The starting design is a nanobody of 118 residues that sits across a strand and the adjoining helices of the mRNA interferase YafQ from Gammaproteobacteria. All structures here are modelled, and every effect on binding is an estimate from those models, untested by experiment.

Target sequence: MLKIRYSSAFKKDLKPFQHDKSAISVINTVLKLLVTGKPLPREYKEHSLKGNYIGYLECHGKPDLLLIYKRTEQEVFLYRVGSHAKLFKL

Starting nanobody: EVQLVESGGGLVQPGGSLTLSCAASGFTVEDYIMAWYRQAPGKKRELVAGIIFYDITYYMDSVKGRFTISRDNAKNSVYLQMNSLRAEDTAVYYCAADDGIRPTEPYWGQGTLVTVSS

The two are predicted to dock like this:
């Protein structure tokens, strides 16, 4: 099981969701899958990002709740979480 | 000075329950990744469960549904409720604290022994 690490931005991104039980539950579910080191189920639509997020992966926790992260053999690095508009300045 | 003190280990029959406690000092548990690891004789230490800010939790597959990690910020403590214990859960259980942001070594407790045997 991989270690979790996170950016200060990820912690800030989550603050608005701290009382949103649905969002926290979805994030819990995705983190449980990510720490296994196994491929995510296809419904999460994991894919590589470009531009300012080059080198990162994205998945969809639920409609309009995205996680941006990296995985190595040793850790899951959680970079950002939020809506598409928030994360891509739309 | 950072300290982690585990307690609550013991001998229990298969199917039984135990609650492990980890009392922390020198830092605030809410600000750290808190985790339980275990090590059986001759085996590598393995991550069992973790909890981060906003009560986001994660578990290894073999304990999912049987173990629950929780945090009491007022007591600066973390717990592992272990239900439906099996012989393969026999190990020394360690509490660990990791900043989560900086790539530093975790702080470790000294461990508490859990033995699951008839």
């Amino acid at each position: 099981m991989l270690k979790i690490r996170y950016s200060s931005a990820f912690k800030k991104d989550l603050k608005p969701f701290q009382h949103d039980k649905s969002a926290i539950s979805v994030i819990n579910t995705v983190l449980k899958l990510l720490v296994t080191g196994k491929p995510l189920p296809r419904e999460y639509k994991e894919h590589s990002l470009k531009g300012n997020y080059i080198g990162y992966l994205e998945c969809h926790g639920k409609p309009d709740l995205l996680l941006i992260y990296k995985r190595t053999e040793q850790e899951v690095f959680l970079y950002r979480v939020g809506s598409h508009a928030k994360l891509f300045k739309l | 000075e950072v300290q982690l003190v585990e307690s609550g280990g013991g001998l229990v029959q298969p199917g039984g329950s135990l609650t492990l406690s980890c009392a922390a000092s020198g830092f605030t548990v809410e600000d750290y990744i808190m985790a339980w690891y275990r090590q059986a004789p001759g085996k590598k230490r393995e991550l069992v469960a973790g909890i981060i800010f906003y009560d986001i939790t994660y578990y290894m597959d073999s304990v999912k549904g049987r173990f629950t990690i929780s945090r009491d910020n007022a007591k600066n403590s973390v717990y592992l409720q272990m239900n439906s214990l099996r012989a393969e859960d026999t190990a020394v259980y360690y509490c660990a604290a990791d900043d989560g942001i900086r790539p530093t070594e975790p702080y470790w407790g000294q461990g508490t022994l859990v033995t699951v045997s008839s």

Residues are numbered sequentially along each chain, not by an antibody scheme. The binder's CDR2 covers the helices: F53 lies against target Y6, F10, K11 and L14, Y54 against target L14, K15 and Q18, and I56 against target I24 and N28. CDR3 follows the strand, where D98 forms a salt bridge with target K3 and the backbones of G100 and I101 hydrogen-bond to target Y6 and R5, respectively. I33 of CDR1 rests on target I4 and Y6, while binder L47, Y58 and M60 gather around target M1.

## Round 1: Y54G + I101L

In terms of predicted binding, Y54G + I101L is a step backward from the starting design, which remains the current lead. Glycine gives up the tyrosine's packing against target L14, K15 and Q18. Leucine at 101 lies along target Y6, S7 and S8 but loses the backbone hydrogen bond to R5. Either loss could be responsible.

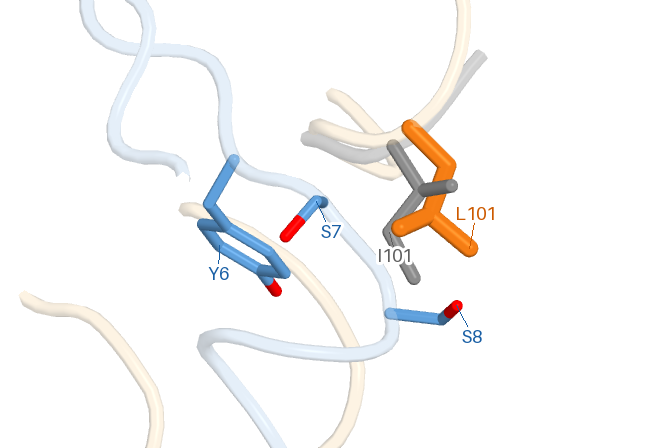
Binder edit I101L, with the old side chain in gray, the new one in orange and target Y6, S7 and S8 in blue. Each close-up shows one of several predicted models, with close polar atoms joined by dashes; the description keeps to bonds found in a majority of the models.

## Round 2: I56V + G100F

With I56V + G100F, the binder is predicted to bind far less readily, and the pair is dropped. The model cannot place the binder reliably, so there are no new contacts to read. Valine shortens the side chain facing target I24 and N28, while phenylalanine adds bulk where the binder's backbone pairs with target Y6. Their effects cannot be separated.

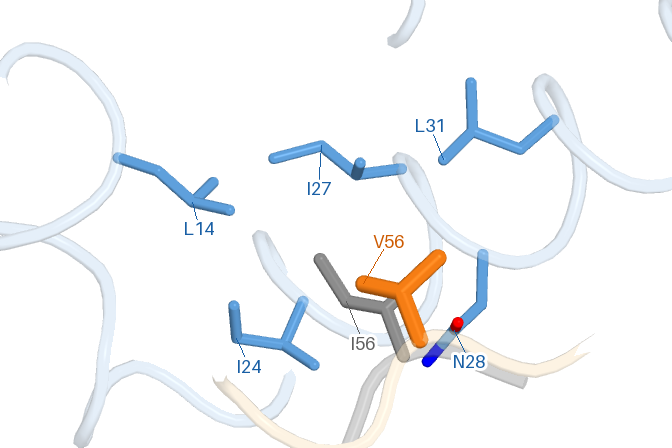
Binder edit I56V beside target L14, I24, I27, N28 and L31.

## Round 3: I33T + D98E

The thing to know about I33T + D98E is that it strengthens the modelled interaction, and both edits pass into the current lead. Glutamate keeps the salt bridge to target K3, and its extra methylene may let the charges meet more comfortably. Threonine withdraws from target I4 and only grazes Y6, which binder I52 now contacts. This round alone cannot assign the gain to either edit.

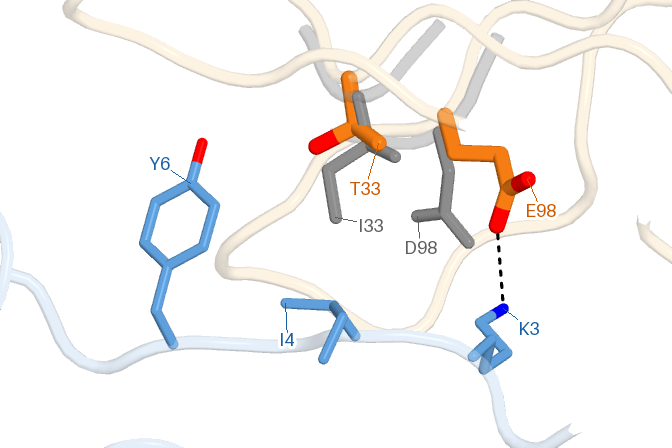
Binder edits I33T + D98E beside target K3, I4 and Y6.

## Round 4: F53L

The binder bearing F53L is expected to engage the target more tightly than the current lead, and replaces it. Leucine keeps target Y6, K11 and L14 but no longer reaches F10. Elsewhere, binder Y58 gains target V35 and binder I52 leaves target Y6. A smaller, more flexible hydrophobic group may seat better between strand and helix than the rigid ring.

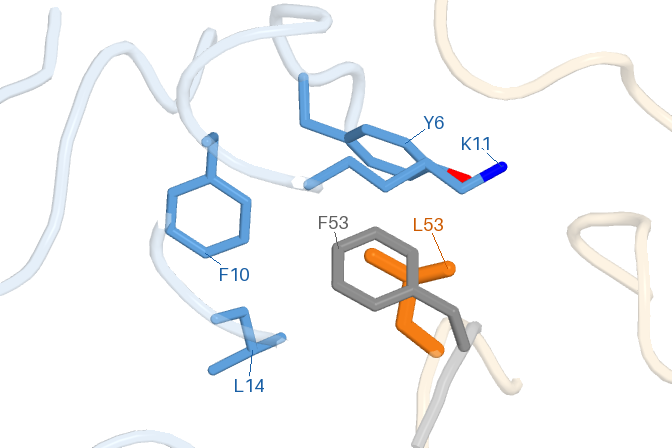
Binder edit F53L among target Y6, F10, K11 and L14.

## Round 5: I101E

Carrying I101E, the modelled complex appears about as stable as the current lead, and the edit is not kept. Glutamate preserves the backbone hydrogen bond to target R5 and the packing against Y6 and S8, and adds a hydrogen bond to the S8 backbone. That bond may only repay the cost of drawing a carboxylate out of water.

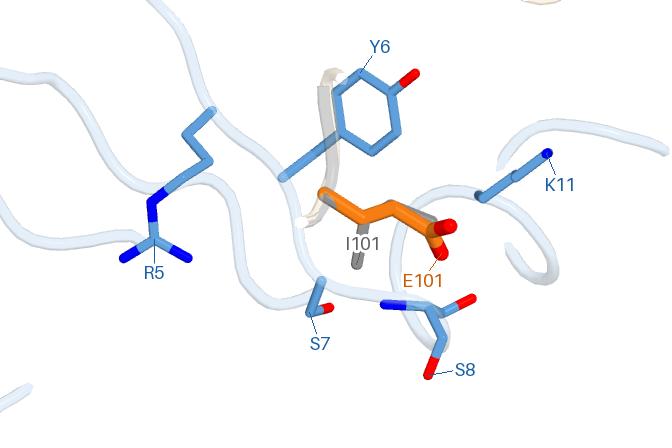
Binder edit I101E beside target R5, Y6, S7, S8 and K11.

## Round 6: Y54V

Prediction places Y54V far below the current lead, so tyrosine stays. Valine still meets target L14 and Q18 but falls short of K15. Binder I56 also loses target I24 and binder L47 loses target K3, although binder L53 gains target F10. A short, branched side chain probably cannot cover the helix as the broad ring does.

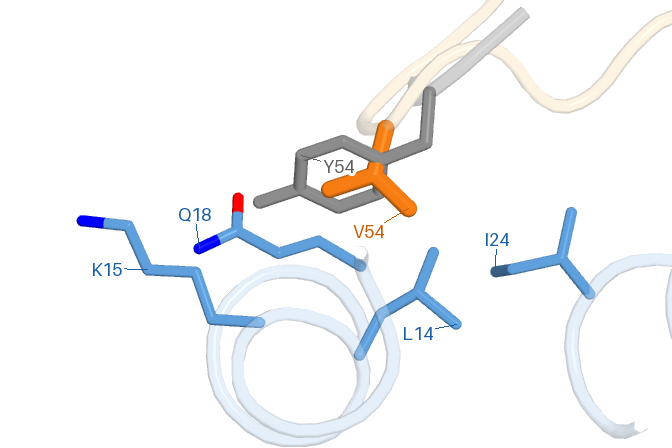
Binder edit Y54V facing target L14, K15, Q18 and I24.

## Round 7: G100W

For computed binding, G100W is a large step backward from the current lead and is discarded. No dependable bound arrangement emerges. The glycine it replaces is hydrogen-bonded, backbone to backbone, with target Y6, and so close an approach plausibly makes an indole hard to accommodate without disturbing its neighbours.

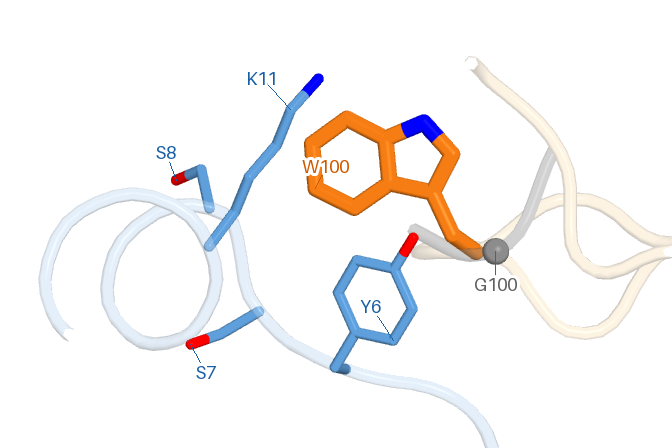
Binder edit G100W beside target Y6, S7, S8 and K11.

## Round 8: I56M

Given I56M, the binder is predicted to bind more readily, and it becomes the current lead. Methionine retains target I24 and N28 and extends to I27 and L31. Binder L53 gains target F10, and binder Y54 gains target I24. The longer, unbranched chain seems suited to a hydrophobic stretch of helix that isoleucine covers only in part.

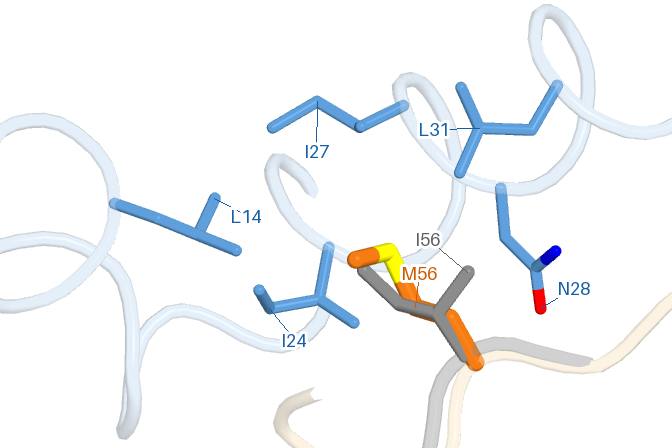
Binder edit I56M among target L14, I24, I27, N28 and L31.

## Round 9: T57Y

The point about T57Y is that it weakens the predicted interaction, so threonine is retained. The backbone hydrogen bond to target N28 survives, and the ring adds packing against target K32. The contacts do not explain the setback.

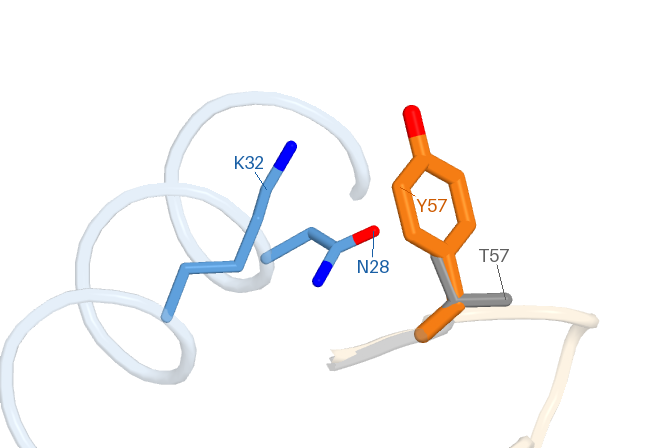
Binder edit T57Y beside target N28 and K32.

## Round 10: D55L

The binder bearing D55L is computed to engage the target far less tightly than the current lead, and is set aside. Aspartate only brushes target N28, whereas leucine settles among target F10, L14, I24, I27 and L31, and the binder shifts. Binder E30, D31 and T33 gain hydrogen bonds to target Q18, K11 and Y6, respectively, but binder L47 loses target M1 and K3, and binder L53 loses target F10. The new contacts apparently come at the expense of a better overall fit.

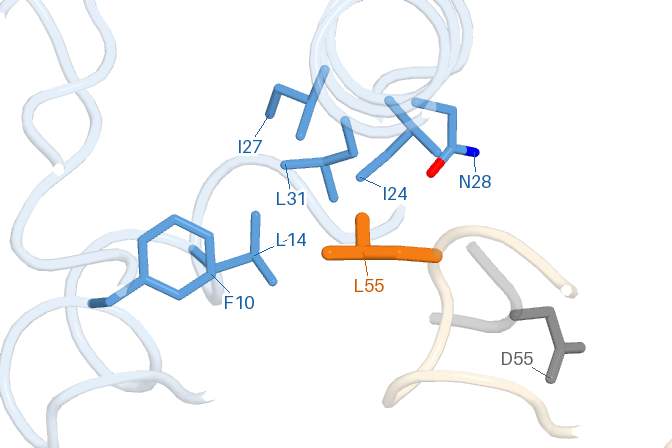
Binder edit D55L with target F10, L14, I24, I27, N28 and L31.

## Round 11: Y54V

Carrying Y54V, this time alongside binder M56, the modelled complex appears far less stable than the current lead, which stands. Valine keeps target L14 and Q18 but loses K15 and I24. Binder M56 also loses target I24, and binder L47 and Y58 lose target K3 and V35, respectively. Gains that include a salt bridge from binder D31 to target K11 do not compensate. The ring may help to seat its neighbours as well as itself.

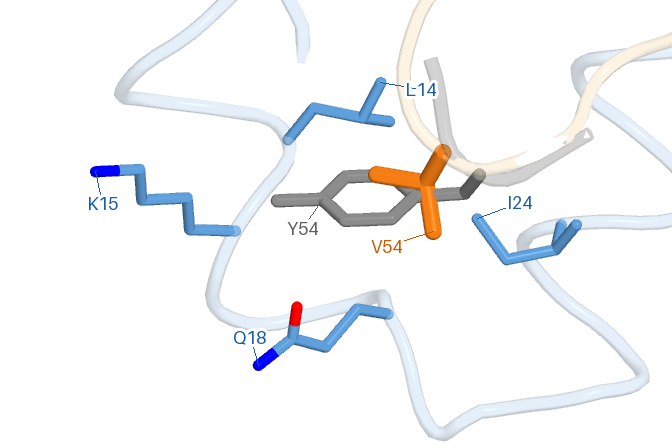
Binder edit Y54V beside target L14, K15, Q18 and I24.

## Round 12: D55T

The calculation puts D55T far below the current lead, and aspartate stays. Threonine, like aspartate, scarcely reaches the target. Yet binder Y54 and M56 both lose target I24 and binder L47 loses target K3, while binder D31 gains a salt bridge to target K11. Since leucine also fares badly, aspartate may matter for the shape of CDR2 more than for any direct contact.

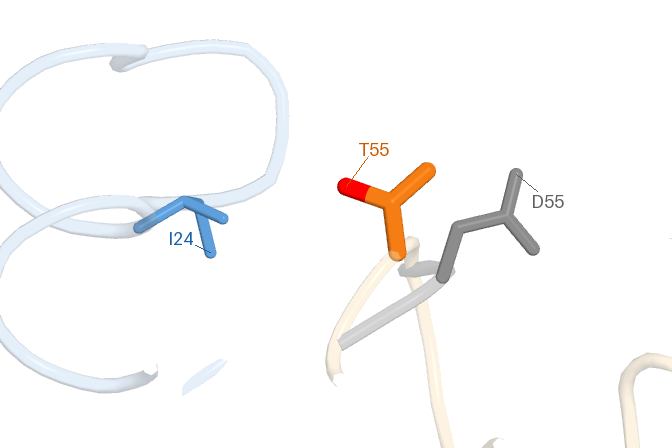
Binder edit D55T near target I24.

## Round 13: Y59V

In terms of predicted binding, Y59V is neither a gain nor a loss, and the current lead is unchanged. Both side chains make only glancing contact with target M1, so removing this ring probably costs the interface little.

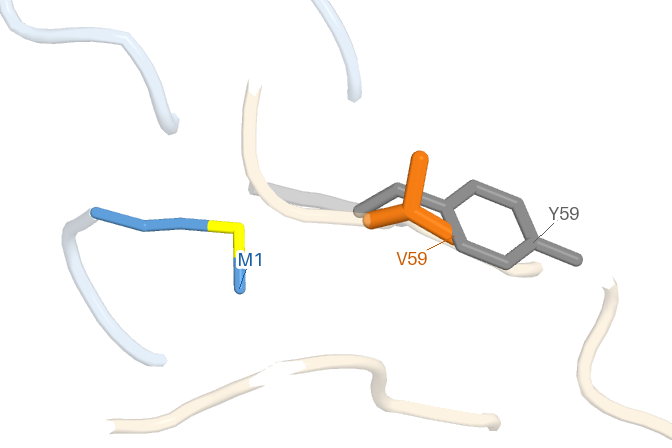
Binder edit Y59V near target M1.

## Round 14: T33I

With T33I, which restores the starting residue, the binder is expected to bind about as before, and threonine stays. Isoleucine recovers its packing against target I4 and Y6, and binder I52 gains target I4, while binder P103 loses target R5. This indifference points to D98E as the likelier source of the gain in round 3, though CDR2 has changed since then.

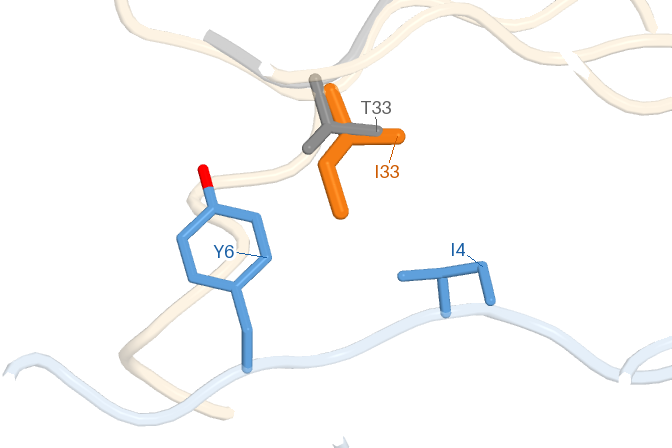
Binder edit T33I beside target I4 and Y6.

## Round 15: G100W

What matters about G100W, now tried alongside binder M56, is that it greatly weakens the modelled interaction, and it is again discarded. This time the contacts can be read. Tryptophan keeps the backbone hydrogen bond with target Y6 and spreads over Y6, S7, S8 and K11. Although binder I52 gains target Y6, binder I101 loses target Y6 and S8, and binder Y54 loses target K15. The indole seems to take over surface that its neighbour already uses well.

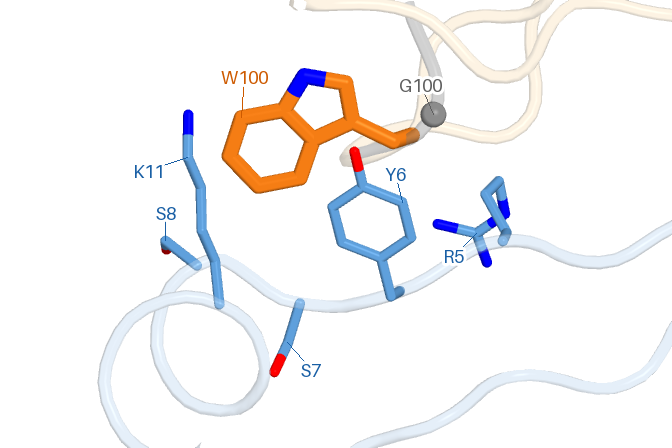
Binder edit G100W with target R5, Y6, S7, S8 and K11.

## Round 16: Y59W

The binder bearing Y59W is predicted to engage the target about as tightly as the current lead, and the edit is not adopted. Tryptophan trades a faint touch on target M1 for packing against target K32. With valine and tryptophan both making little difference, this position appears peripheral.

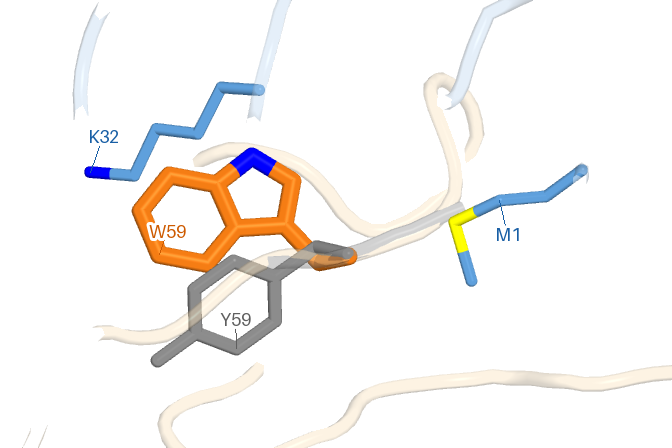
Binder edit Y59W with target M1 and K32.

## Round 17: T33Y + Y54L

Carrying T33Y + Y54L, the computed complex appears far less stable than the current lead, and neither edit is kept. Tyrosine at 33 lies against target K3 and I4, while binder L47 loses target K3. Leucine at 54 holds target L14, Q18 and I24 but misses K15. This agrees with the other replacements of binder Y54, although T33Y may share the blame.

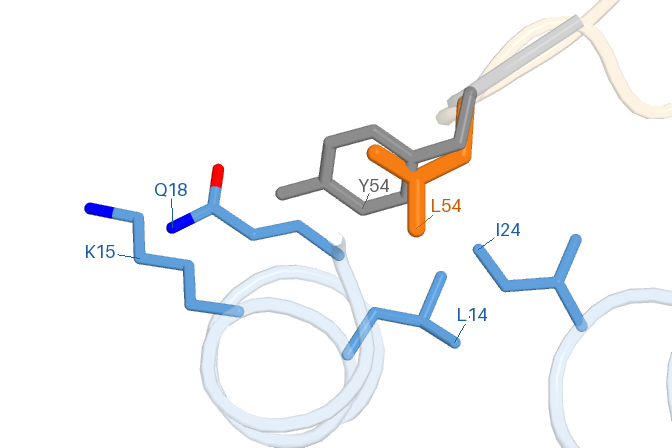
Binder edit Y54L facing target L14, K15, Q18 and I24.

## The resulting design and what the target favors

The best design is the lead from round 8, I33T + F53L + I56M + D98E. It is predicted to bind far better than the start, and its interface is modelled with confidence.

Final sequence: EVQLVESGGGLVQPGGSLTLSCAASGFTVEDYTMAWYRQAPGKKRELVAGIILYDMTYYMDSVKGRFTISRDNAKNSVYLQMNSLRAEDTAVYYCAAEDGIRPTEPYWGQGTLVTVSS

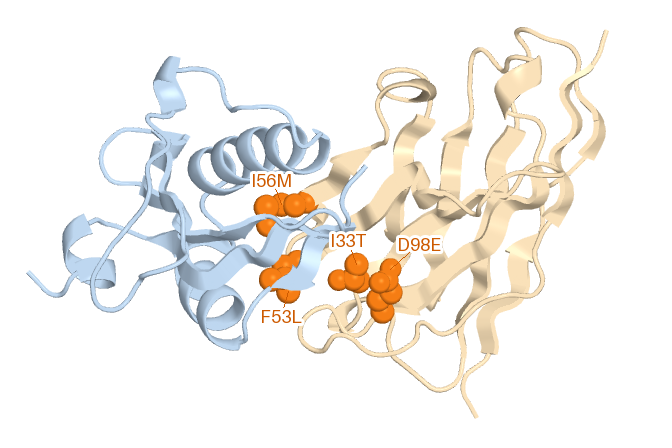
The whole final complex, with the target in pale blue, the binder in pale orange and the side chains changed by I33T + F53L + I56M + D98E as orange spheres.

On the helices, the predictions favor a CDR2 with well-fitted hydrophobic side chains. Leucine is preferred to phenylalanine at 53, against target Y6, F10, K11 and L14. Tyrosine at 54 spans target L14, K15, Q18 and I24, and a long, flexible methionine at 56 runs along target I24, I27, N28 and L31. Between and beside them, the models favor keeping D55, despite its slight contact, and T57, whose backbone bonds to target N28.

Along the strand, they favor glycine at binder position 100 for backbone pairing with target Y6, and an acidic residue at 98, probably best a glutamate, opposite target K3. Binder L47, Y58 and M60 around target M1, binder P103 on target R5 and a salt bridge from binder D61 to target K38 complete the interface, though none of these was varied. There is latitude at binder positions 33 (threonine or isoleucine), 59 (tyrosine, valine or tryptophan) and 101 (isoleucine or glutamate).

The predictions argue against smaller aliphatic residues or glycine at 54, leucine or threonine at 55, tyrosine at 57 and a large aromatic group at 100. Several of these add contacts and still fare worse. On this target, extra reach appears to pay when it extends an existing hydrophobic patch and leaves the neighbouring contacts in place.